# Mutating a nanobody against a Mycoplasmatota cytidine deaminase

Target, cytidine deaminase (possibly a single domain of the protein): MVEKLKSLLKYAYCPWSHFQVAAIAIDKDGKEYPGVNVENAAFPSGLCAERSALFGSVAYGAQVGTFKEIHIISSSNEVISPCAGCRQVLTEFMPDDALIYQYNNSGDNVRVNKLIELVPHPIRTEQIKS

Starting nanobody (VHH): QVQLQESGGGLVQPGGSLRLSCAASGFTVYDYHMSWVRQAPGEGREWVSYIIRYTDSTYYADSVKGRFTIARDNVKNTLYLLMDSLKSDDTAVYYCARYKDYEITIGSEDSVDVWGQGTQVTVSS

Structure prediction before any mutation:
Amino acid sequence: MVEKLKSLLKYAYCPWSHFQVAAIAIDKDGKEYPGVNVENAAFPSGLCAERSALFGSVAYGAQVGTFKEIHIISSSNEVISPCAGCRQVLTEFMPDDALIYQYNNSGDNVRVNKLIELVPHPIRTEQIKS
Amino acid sequence: QVQLQESGGGLVQPGGSLRLSCAASGFTVYDYHMSWVRQAPGEGREWVSYIIRYTDSTYYADSVKGRFTIARDNVKNTLYLLMDSLKSDDTAVYYCARYKDYEITIGSEDSVDVWGQGTQVTVSS
Repeated sequence: MVEKLKSLLKYAYCPWSHFQVAAIAIDKDGKEYPGVNVENAAFPSGLCAERSALFGSVAYGAQVGTFKEIHIISSSNEVISPCAGCRQVLTEFMPDDALIYQYNNSGDNVRVNKLIELVPHPIRTEQIKS
Repeated sequence: QVQLQESGGGLVQPGGSLRLSCAASGFTVYDYHMSWVRQAPGEGREWVSYIIRYTDSTYYADSVKGRFTIARDNVKNTLYLLMDSLKSDDTAVYYCARYKDYEITIGSEDSVDVWGQGTQVTVSS
């Protein structure tokens, strides 16, 4: 997995931060969906690697809510985690017991969380019905 | 109370096999990164193998790769180390270890928060 993630980092478009991130999301059937961070001159218009992987996956047949894993690596040798906004995005695509793998660049340090550990009280679809 | 209790060590001839067990109490083994660490007489501690929480992902030191297998039994709440093709260099006290956090450094013991008492493995001709 680490080697596959590292091979994606070169595709990141990050001319302002120089901080590459890659993600591979895995659905219930084991199908892999890659993503990299893509910055924008208007910074709020950029996308993180996690959103790039997940949002695009729907056009390729993935079912929202059925992802069981996401694997995330960066150009940093420190382990990074999804930002708060991306964590809420994960809750739309993944069940509470889905696994979030977070690697440093060398792959010798790994953090594994259940999604509910990162987002114990997300906004949920049933809460906004009316 | 959180406890780890190793068993299954002993005296074995070179080329022999042993299975070490680590019974856990006070926590669920599946929820934690777990490892085996060994210490030979007069030497520092050497990590042997890791198993990643919630997964079947395993890592081995180069010195034991292909000979040792880490396994987890979630029903018995027990960690195993299956040791084959034992060599005199494998003589050590073997410790079961739990990591305190969601994060490990592969090849390190830095995040260990619970150690077992150890079990002696002696490989002699």

The site is mostly β-strand. Target residues L99, Y101 and N109 through K114 lie in strands, V79 and D108 in loops, and E117 in a helix. Numbering is sequential along each chain and follows no antibody scheme. All structures and effects on binding described here come from computation, not measurement.

In the starting model, the binder's CDR3 runs alongside the target like an added strand, with Y102, I104 and I106 making backbone hydrogen bonds to target V112, V110 and D108, respectively. Binder E103 forms a salt bridge with target R111. From CDR2, R53 and Y54 engage target E117, and T55 rests on target Y101. Binder I52 and R53, together with H33 of CDR1, gather around target V112.

Each design is built from, and compared with, the best one so far, called the working design.

## Design 1: E103D/T105Y/I106Y

With E103D/T105Y/I106Y in CDR3, the design ranks lower than the starting nanobody. Binder E103 ordinarily touches target V79, hydrogen-bonds to N109 and pairs with R111. Aspartate keeps the charge but has less reach, and two tyrosines may crowd the target near D108. The variant has no reliable pose, so these explanations are inferences. The starting nanobody remains the working design.

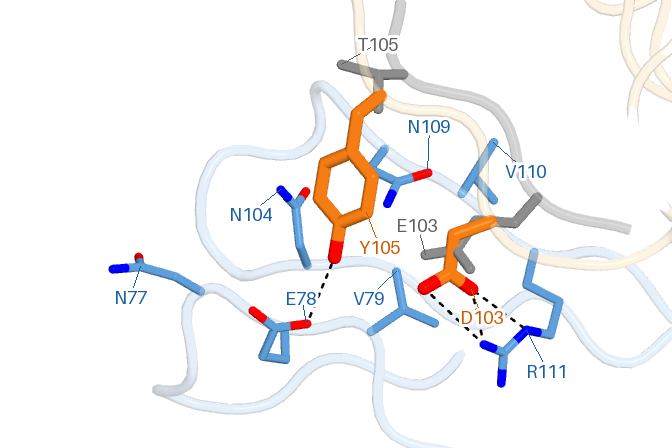
Binder mutations E103D/T105Y near target V79, N109 and R111, with old side chains in gray, new ones in orange and target residues in blue. Each close-up shows one of several predicted models, with close polar atoms joined by dashes; the text goes by what most predictions agree on, which may be fewer bonds.

## Design 2: Y54H/E103V/T105Y

Y54H/E103V/T105Y gives a far poorer predicted binder and is dropped. In CDR2, Y54 lies against target L99 and K114 and hydrogen-bonds to E117, a span that histidine may be too short to cover. Valine at binder position 103 cannot form a salt bridge with target R111. The new contacts cannot be modelled with confidence.

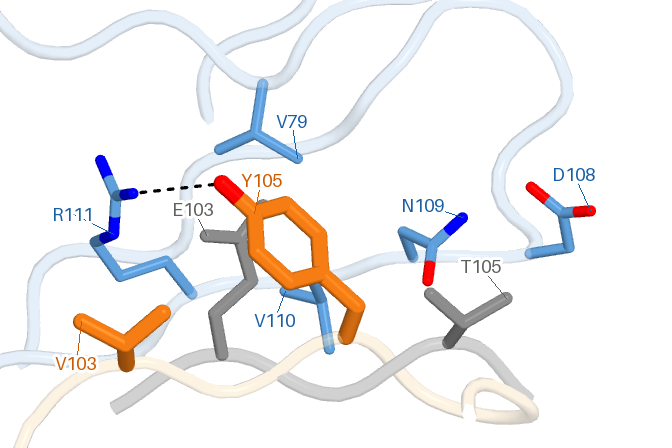
Binder mutations E103V/T105Y beside target V79, D108, N109 and R111.

## Design 3: R53G/Y54M/Y102L/I106P

R53G/Y54M/Y102L/I106P is predicted to diminish binding sharply. No dependable pose emerges, but chemistry suggests damage to both loops. The CDR2 mutations remove the charge and the hydroxyl that meet target E117. In CDR3, proline at 106 has no amide hydrogen and restricts the backbone, which could upset pairing with target D108. None of the four is kept.

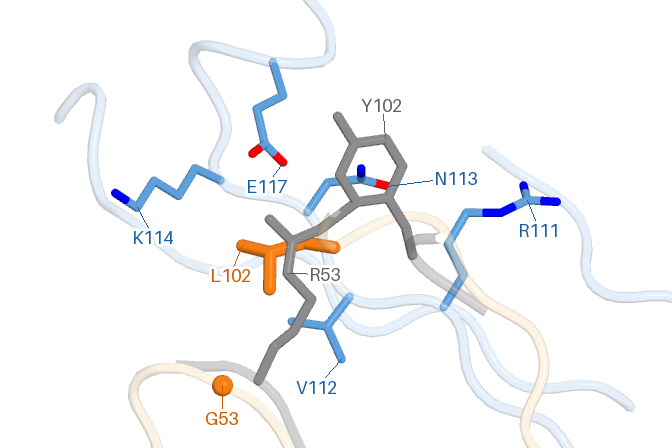
Binder mutations Y102L/R53G with target R111, V112, N113 and E117.

## Design 4: E103F/I104R/T105S

The predicted effect of E103F/I104R/T105S is negative, and the working design stands. Phenylalanine removes the acid facing target R111, while arginine replaces an isoleucine that lies on target V110. CDR3 thus becomes more positive beside a positive target residue. Repulsion is plausible, though the pose is too uncertain to show it.

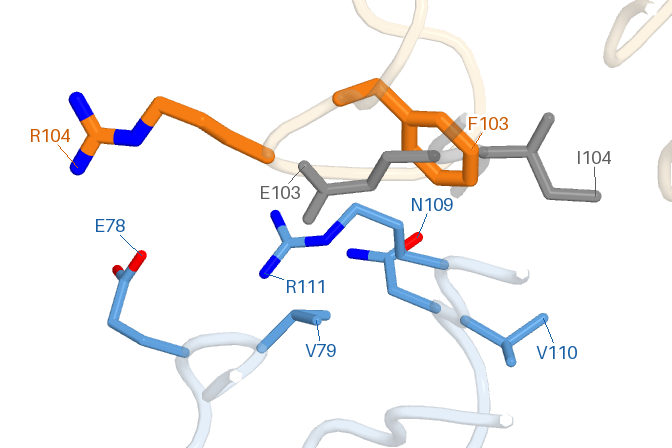
Binder mutations E103F/I104R near target V79, V110 and R111.

## Design 5: R53M/Y54L/I104N

R53M/Y54L/I104N ranks far lower and is set aside. Binder R53 pairs with target E117 and hydrogen-bonds to the backbone of target V112, and binder Y54 also bonds to E117. Methionine and leucine side chains can do none of this. Asparagine at 104 meanwhile offers a polar group to the hydrophobic target V110. With no trustworthy pose, these possible costs remain conjecture.

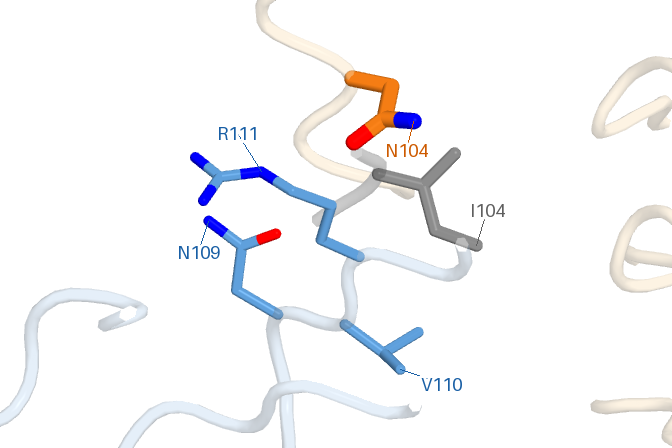
Binder mutation I104N, overlaid on the earlier design's pose, with target N109, V110 and R111.

## Design 6: T55S/I104V/T105Q

With T55S/I104V/T105Q, the modelled interface improves. In CDR2, S55 keeps threonine's contact with target Y101 and adds a hydrogen bond to it. In CDR3, T105 only grazes target D108 and N109, whereas the longer Q105 settles against N109. Binder V104 gives up packing against target V110 but preserves the backbone hydrogen bond.

The new contacts probably outweigh the lost packing, although no mutation is tested alone. All three enter the working design.

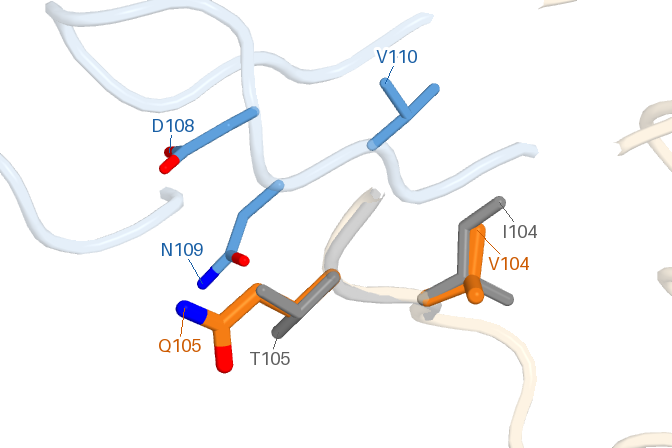
Binder mutations I104V/T105Q alongside target D108, N109 and V110.

## Design 7: Y54S/S57I/E103W

Y54S/S57I/E103W has a strongly negative predicted effect and is not kept. Serine at 54 lacks the ring that covers target L99 and K114, and tryptophan at 103 puts neutral bulk where an acid meets target R111. Binder S57 only brushes target Y101, so it has less contact to lose. Where the new side chains sit is unresolved.

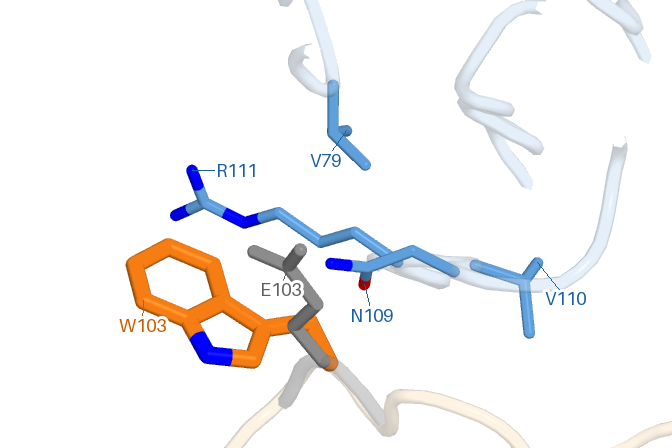
Binder mutation E103W with target V79, N109 and R111.

## Design 8: S55N/Y59I/Q105L

The design carrying S55N/Y59I/Q105L ranks much lower, leaving the working design unchanged. Asparagine may not reproduce the hydrogen bond from the small S55 to target Y101, and leucine presents a nonpolar group to target N109 in place of glutamine's amide. Binder Y59, in CDR2, makes only glancing contact with target Y103 and V110. No reliable pose is found, and the old contacts do not fully explain so large a drop.

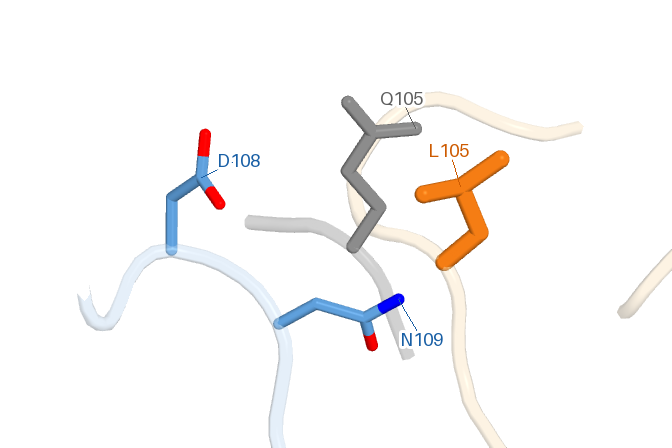
Binder mutation Q105L beside target D108 and N109.

## Design 9: H33I/R53F/Q105S

H33I/R53F/Q105S is a much poorer predicted binder and is discarded. Phenylalanine cannot replace the bonds from binder R53 to target E117 and the V112 backbone. Isoleucine at 33 changes the shape presented to target V112, and serine at 105 may fall short of target N109. Any of these could contribute, as the variant cannot be placed with confidence.

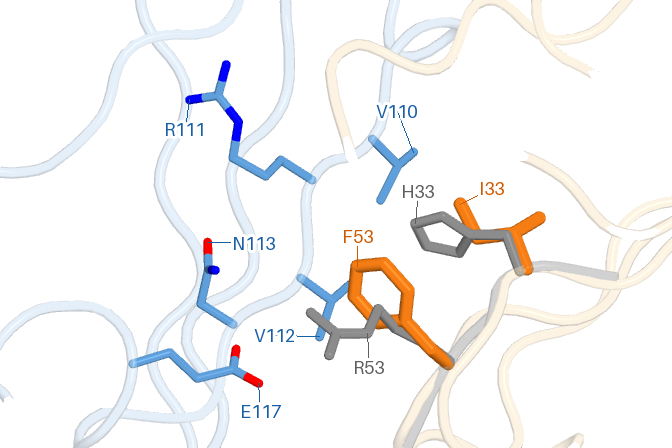
Binder mutations R53F/H33I, overlaid on the earlier design's pose, with target V110, V112 and E117.

## Design 10: V104Q/Q105H/I106K

V104Q/Q105H/I106K is predicted to diminish binding, so the working design stays. This stretch of CDR3 pairs through its backbone with target V110 and D108. Valine and isoleucine favor an extended strand, and replacing both with long polar residues may loosen that pairing. Lysine could in principle attract target D108, but no credible pose supports this.

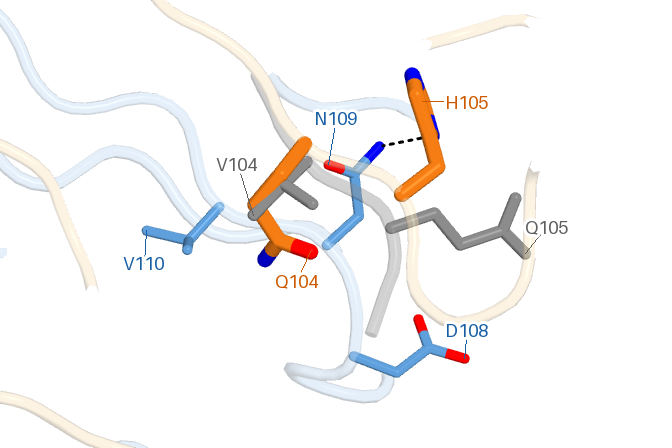
Binder mutations V104Q/Q105H near target D108, N109 and V110.

## Design 11: H33F/Y59N/Y102D

H33F/Y59N/Y102D is predicted to boost binding. In CDR1, F33 covers target V110 as well as V112, a sensible match between a nonpolar ring and two valines. In CDR3, D102 retains tyrosine's backbone hydrogen bond to target V112. It also lies against target R111, forms a salt bridge with it and hydrogen-bonds to N113.

Binder N59 makes no lasting contact, where tyrosine had only a marginal one. The gain therefore probably comes from positions 33 and 102, in unknown shares. All three mutations are carried forward.

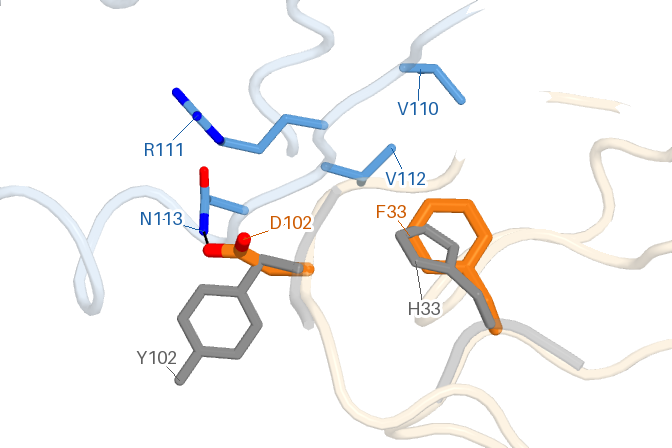
Binder mutations Y102D/H33F with target V110, R111, V112 and N113.

## Design 12: I52L/D101T/G107Y/V112I

I52L/D101T/G107Y/V112I ranks higher than the working design. In CDR2, L52 keeps isoleucine's contact with target V112 and also reaches target Y101. In CDR3, Y107 rests against target D108, where glycine made no stable contact. The binder's own positions 101 and 112, also in CDR3, have no persistent contact before or after.

Neighboring residues adjust. Binder F33 gains packing with target R111, and S55 with target Y101. Binder D102 loses its packing against target R111 but keeps the salt bridge, while E103 loses both its salt bridge to R111 and its hydrogen bond to target N109. Broader packing may compensate for these losses. All four mutations join the working design.

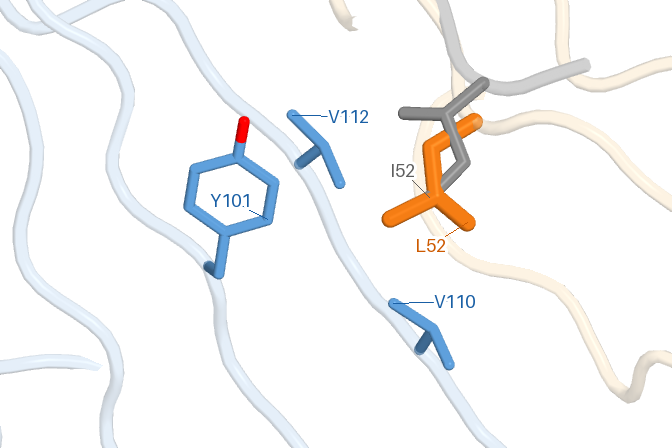
Binder mutation I52L among target Y101, V110 and V112.

## Design 13: L52I/S55T/V104T

Under L52I/S55T/V104T, the modelled interface deteriorates greatly. Binder I52 still touches target Y101 and V112, but T55 loses serine's hydrogen bond and only skims target L99 and Y101. Binder T104 keeps the backbone pairing with target V110 and adds a backbone hydrogen bond to N109.

Elsewhere, binder E103 regains its salt bridge with target R111 and its packing against N109, while D102 loses its bridge to R111 and F33 no longer lies against that arginine. The weaker hold on target Y101 and the rearrangement around R111 may explain why such conservative mutations cost so much. They are not adopted.

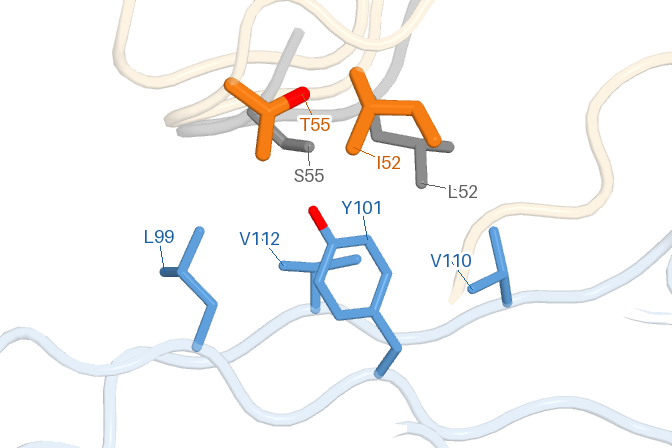
Binder mutations L52I/S55T near target L99, Y101 and V112.

## Design 14: R53H/S57D/D102N

R53H/S57D/D102N ranks far lower and is left behind. Histidine is shorter than arginine and mostly neutral, and asparagine lacks aspartate's charge, so the salt bridges to target E117 and R111 are both probably lost. Binder D57 also brings a charge near target Y101. The model gives no firm pose against which to check this.

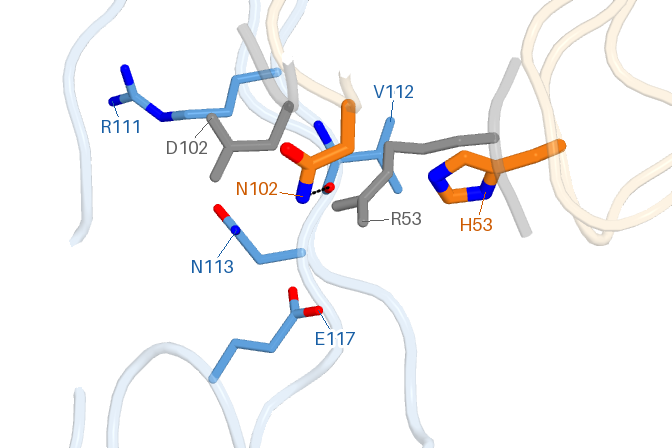
Binder mutations D102N/R53H with target R111, V112, N113 and E117.

## Design 15: F33M/L52M/V104M

For F33M/L52M/V104M, the predicted effect is strongly negative. Binder F33 and L52 together cover target Y101 and V110 through V112, while V104 pairs with the V110 backbone. Methionine is also hydrophobic, so the result suggests that shape and rigidity matter here, although the new arrangement is uncertain. The working design is retained.

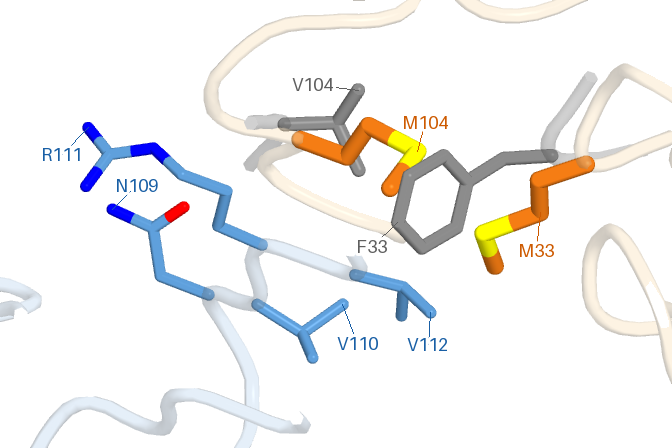
Binder mutations V104M/F33M beside target N109, V110, R111 and V112.

## Design 16: L52V/Y54R/E103I

L52V/Y54R/E103I makes a far poorer predicted binder and is not carried forward. Valine at 52 may be too short to span target Y101 and V112. Arginine at 54 could pair with target E117, but it sacrifices the ring and brings positive charge near target K114. Isoleucine at 103 removes an acid beside target R111. Without a convincing pose, these readings are tentative.

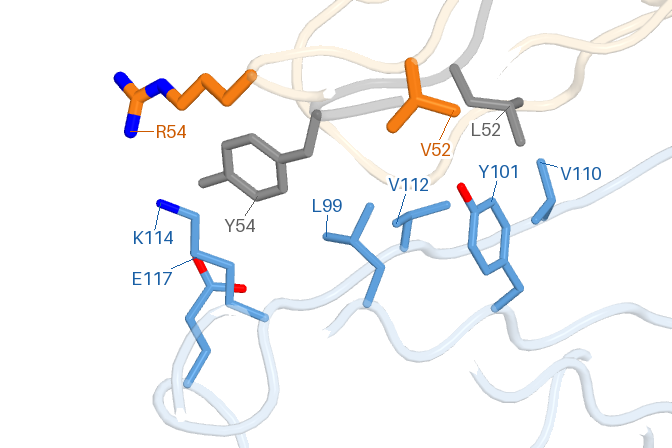
Binder mutations L52V/Y54R with target L99, Y101, V112, K114 and E117.

## The final design

Design 12 is the best overall. It ranks far higher than the starting nanobody, and its interface is predicted with confidence. It combines the mutations of designs 6, 11 and 12: H33F/I52L/T55S/Y59N/D101T/Y102D/I104V/T105Q/G107Y/V112I.

Final sequence: QVQLQESGGGLVQPGGSLRLSCAASGFTVYDYFMSWVRQAPGEGREWVSYILRYSDSTNYADSVKGRFTIARDNVKNTLYLLMDSLKSDDTAVYYCARYKTDEVQIYSEDSIDVWGQGTQVTVSS

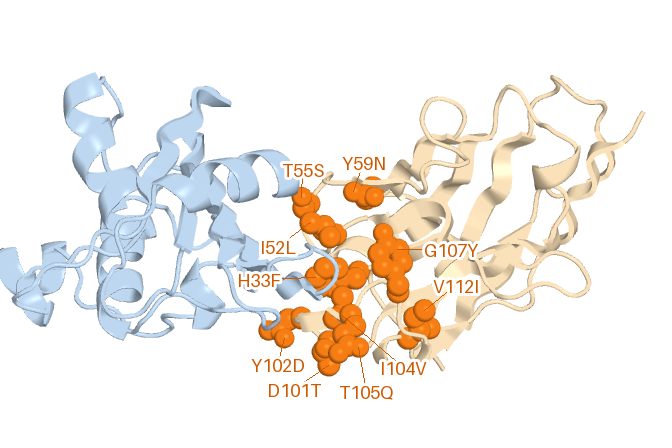
The whole final complex, with the target in pale blue, the binder in pale orange and side chains that differ from the start as orange spheres.

## What this target wants from a binder

The predictions favor an extended CDR3 whose backbone at 102, 104 and 106 pairs with target V112, V110 and D108. They favor aspartate at 102 for target R111 and N113, valine or isoleucine at 104, and isoleucine at 106. Binder Q105 and Y107 add packing against target N109 and D108. Glutamate is preferred at 103, against target V79 and R111, even though its salt bridge is absent from the final model.

In CDR1 and CDR2, the models favor well-fitted hydrophobic side chains, F33 and L52, over target V110, V112 and Y101, with a small serine at 55 to hydrogen-bond to Y101. Binder R53 and Y54 hold target E117, and every design that replaces either ranks far lower.

The predictions argue against removing the charged partners of target E117 and R111, putting polar or long flexible residues at binder position 104, or placing proline in the paired strand. Because every design changes several residues at once, these preferences are inferred from combinations, and no single position's contribution is established.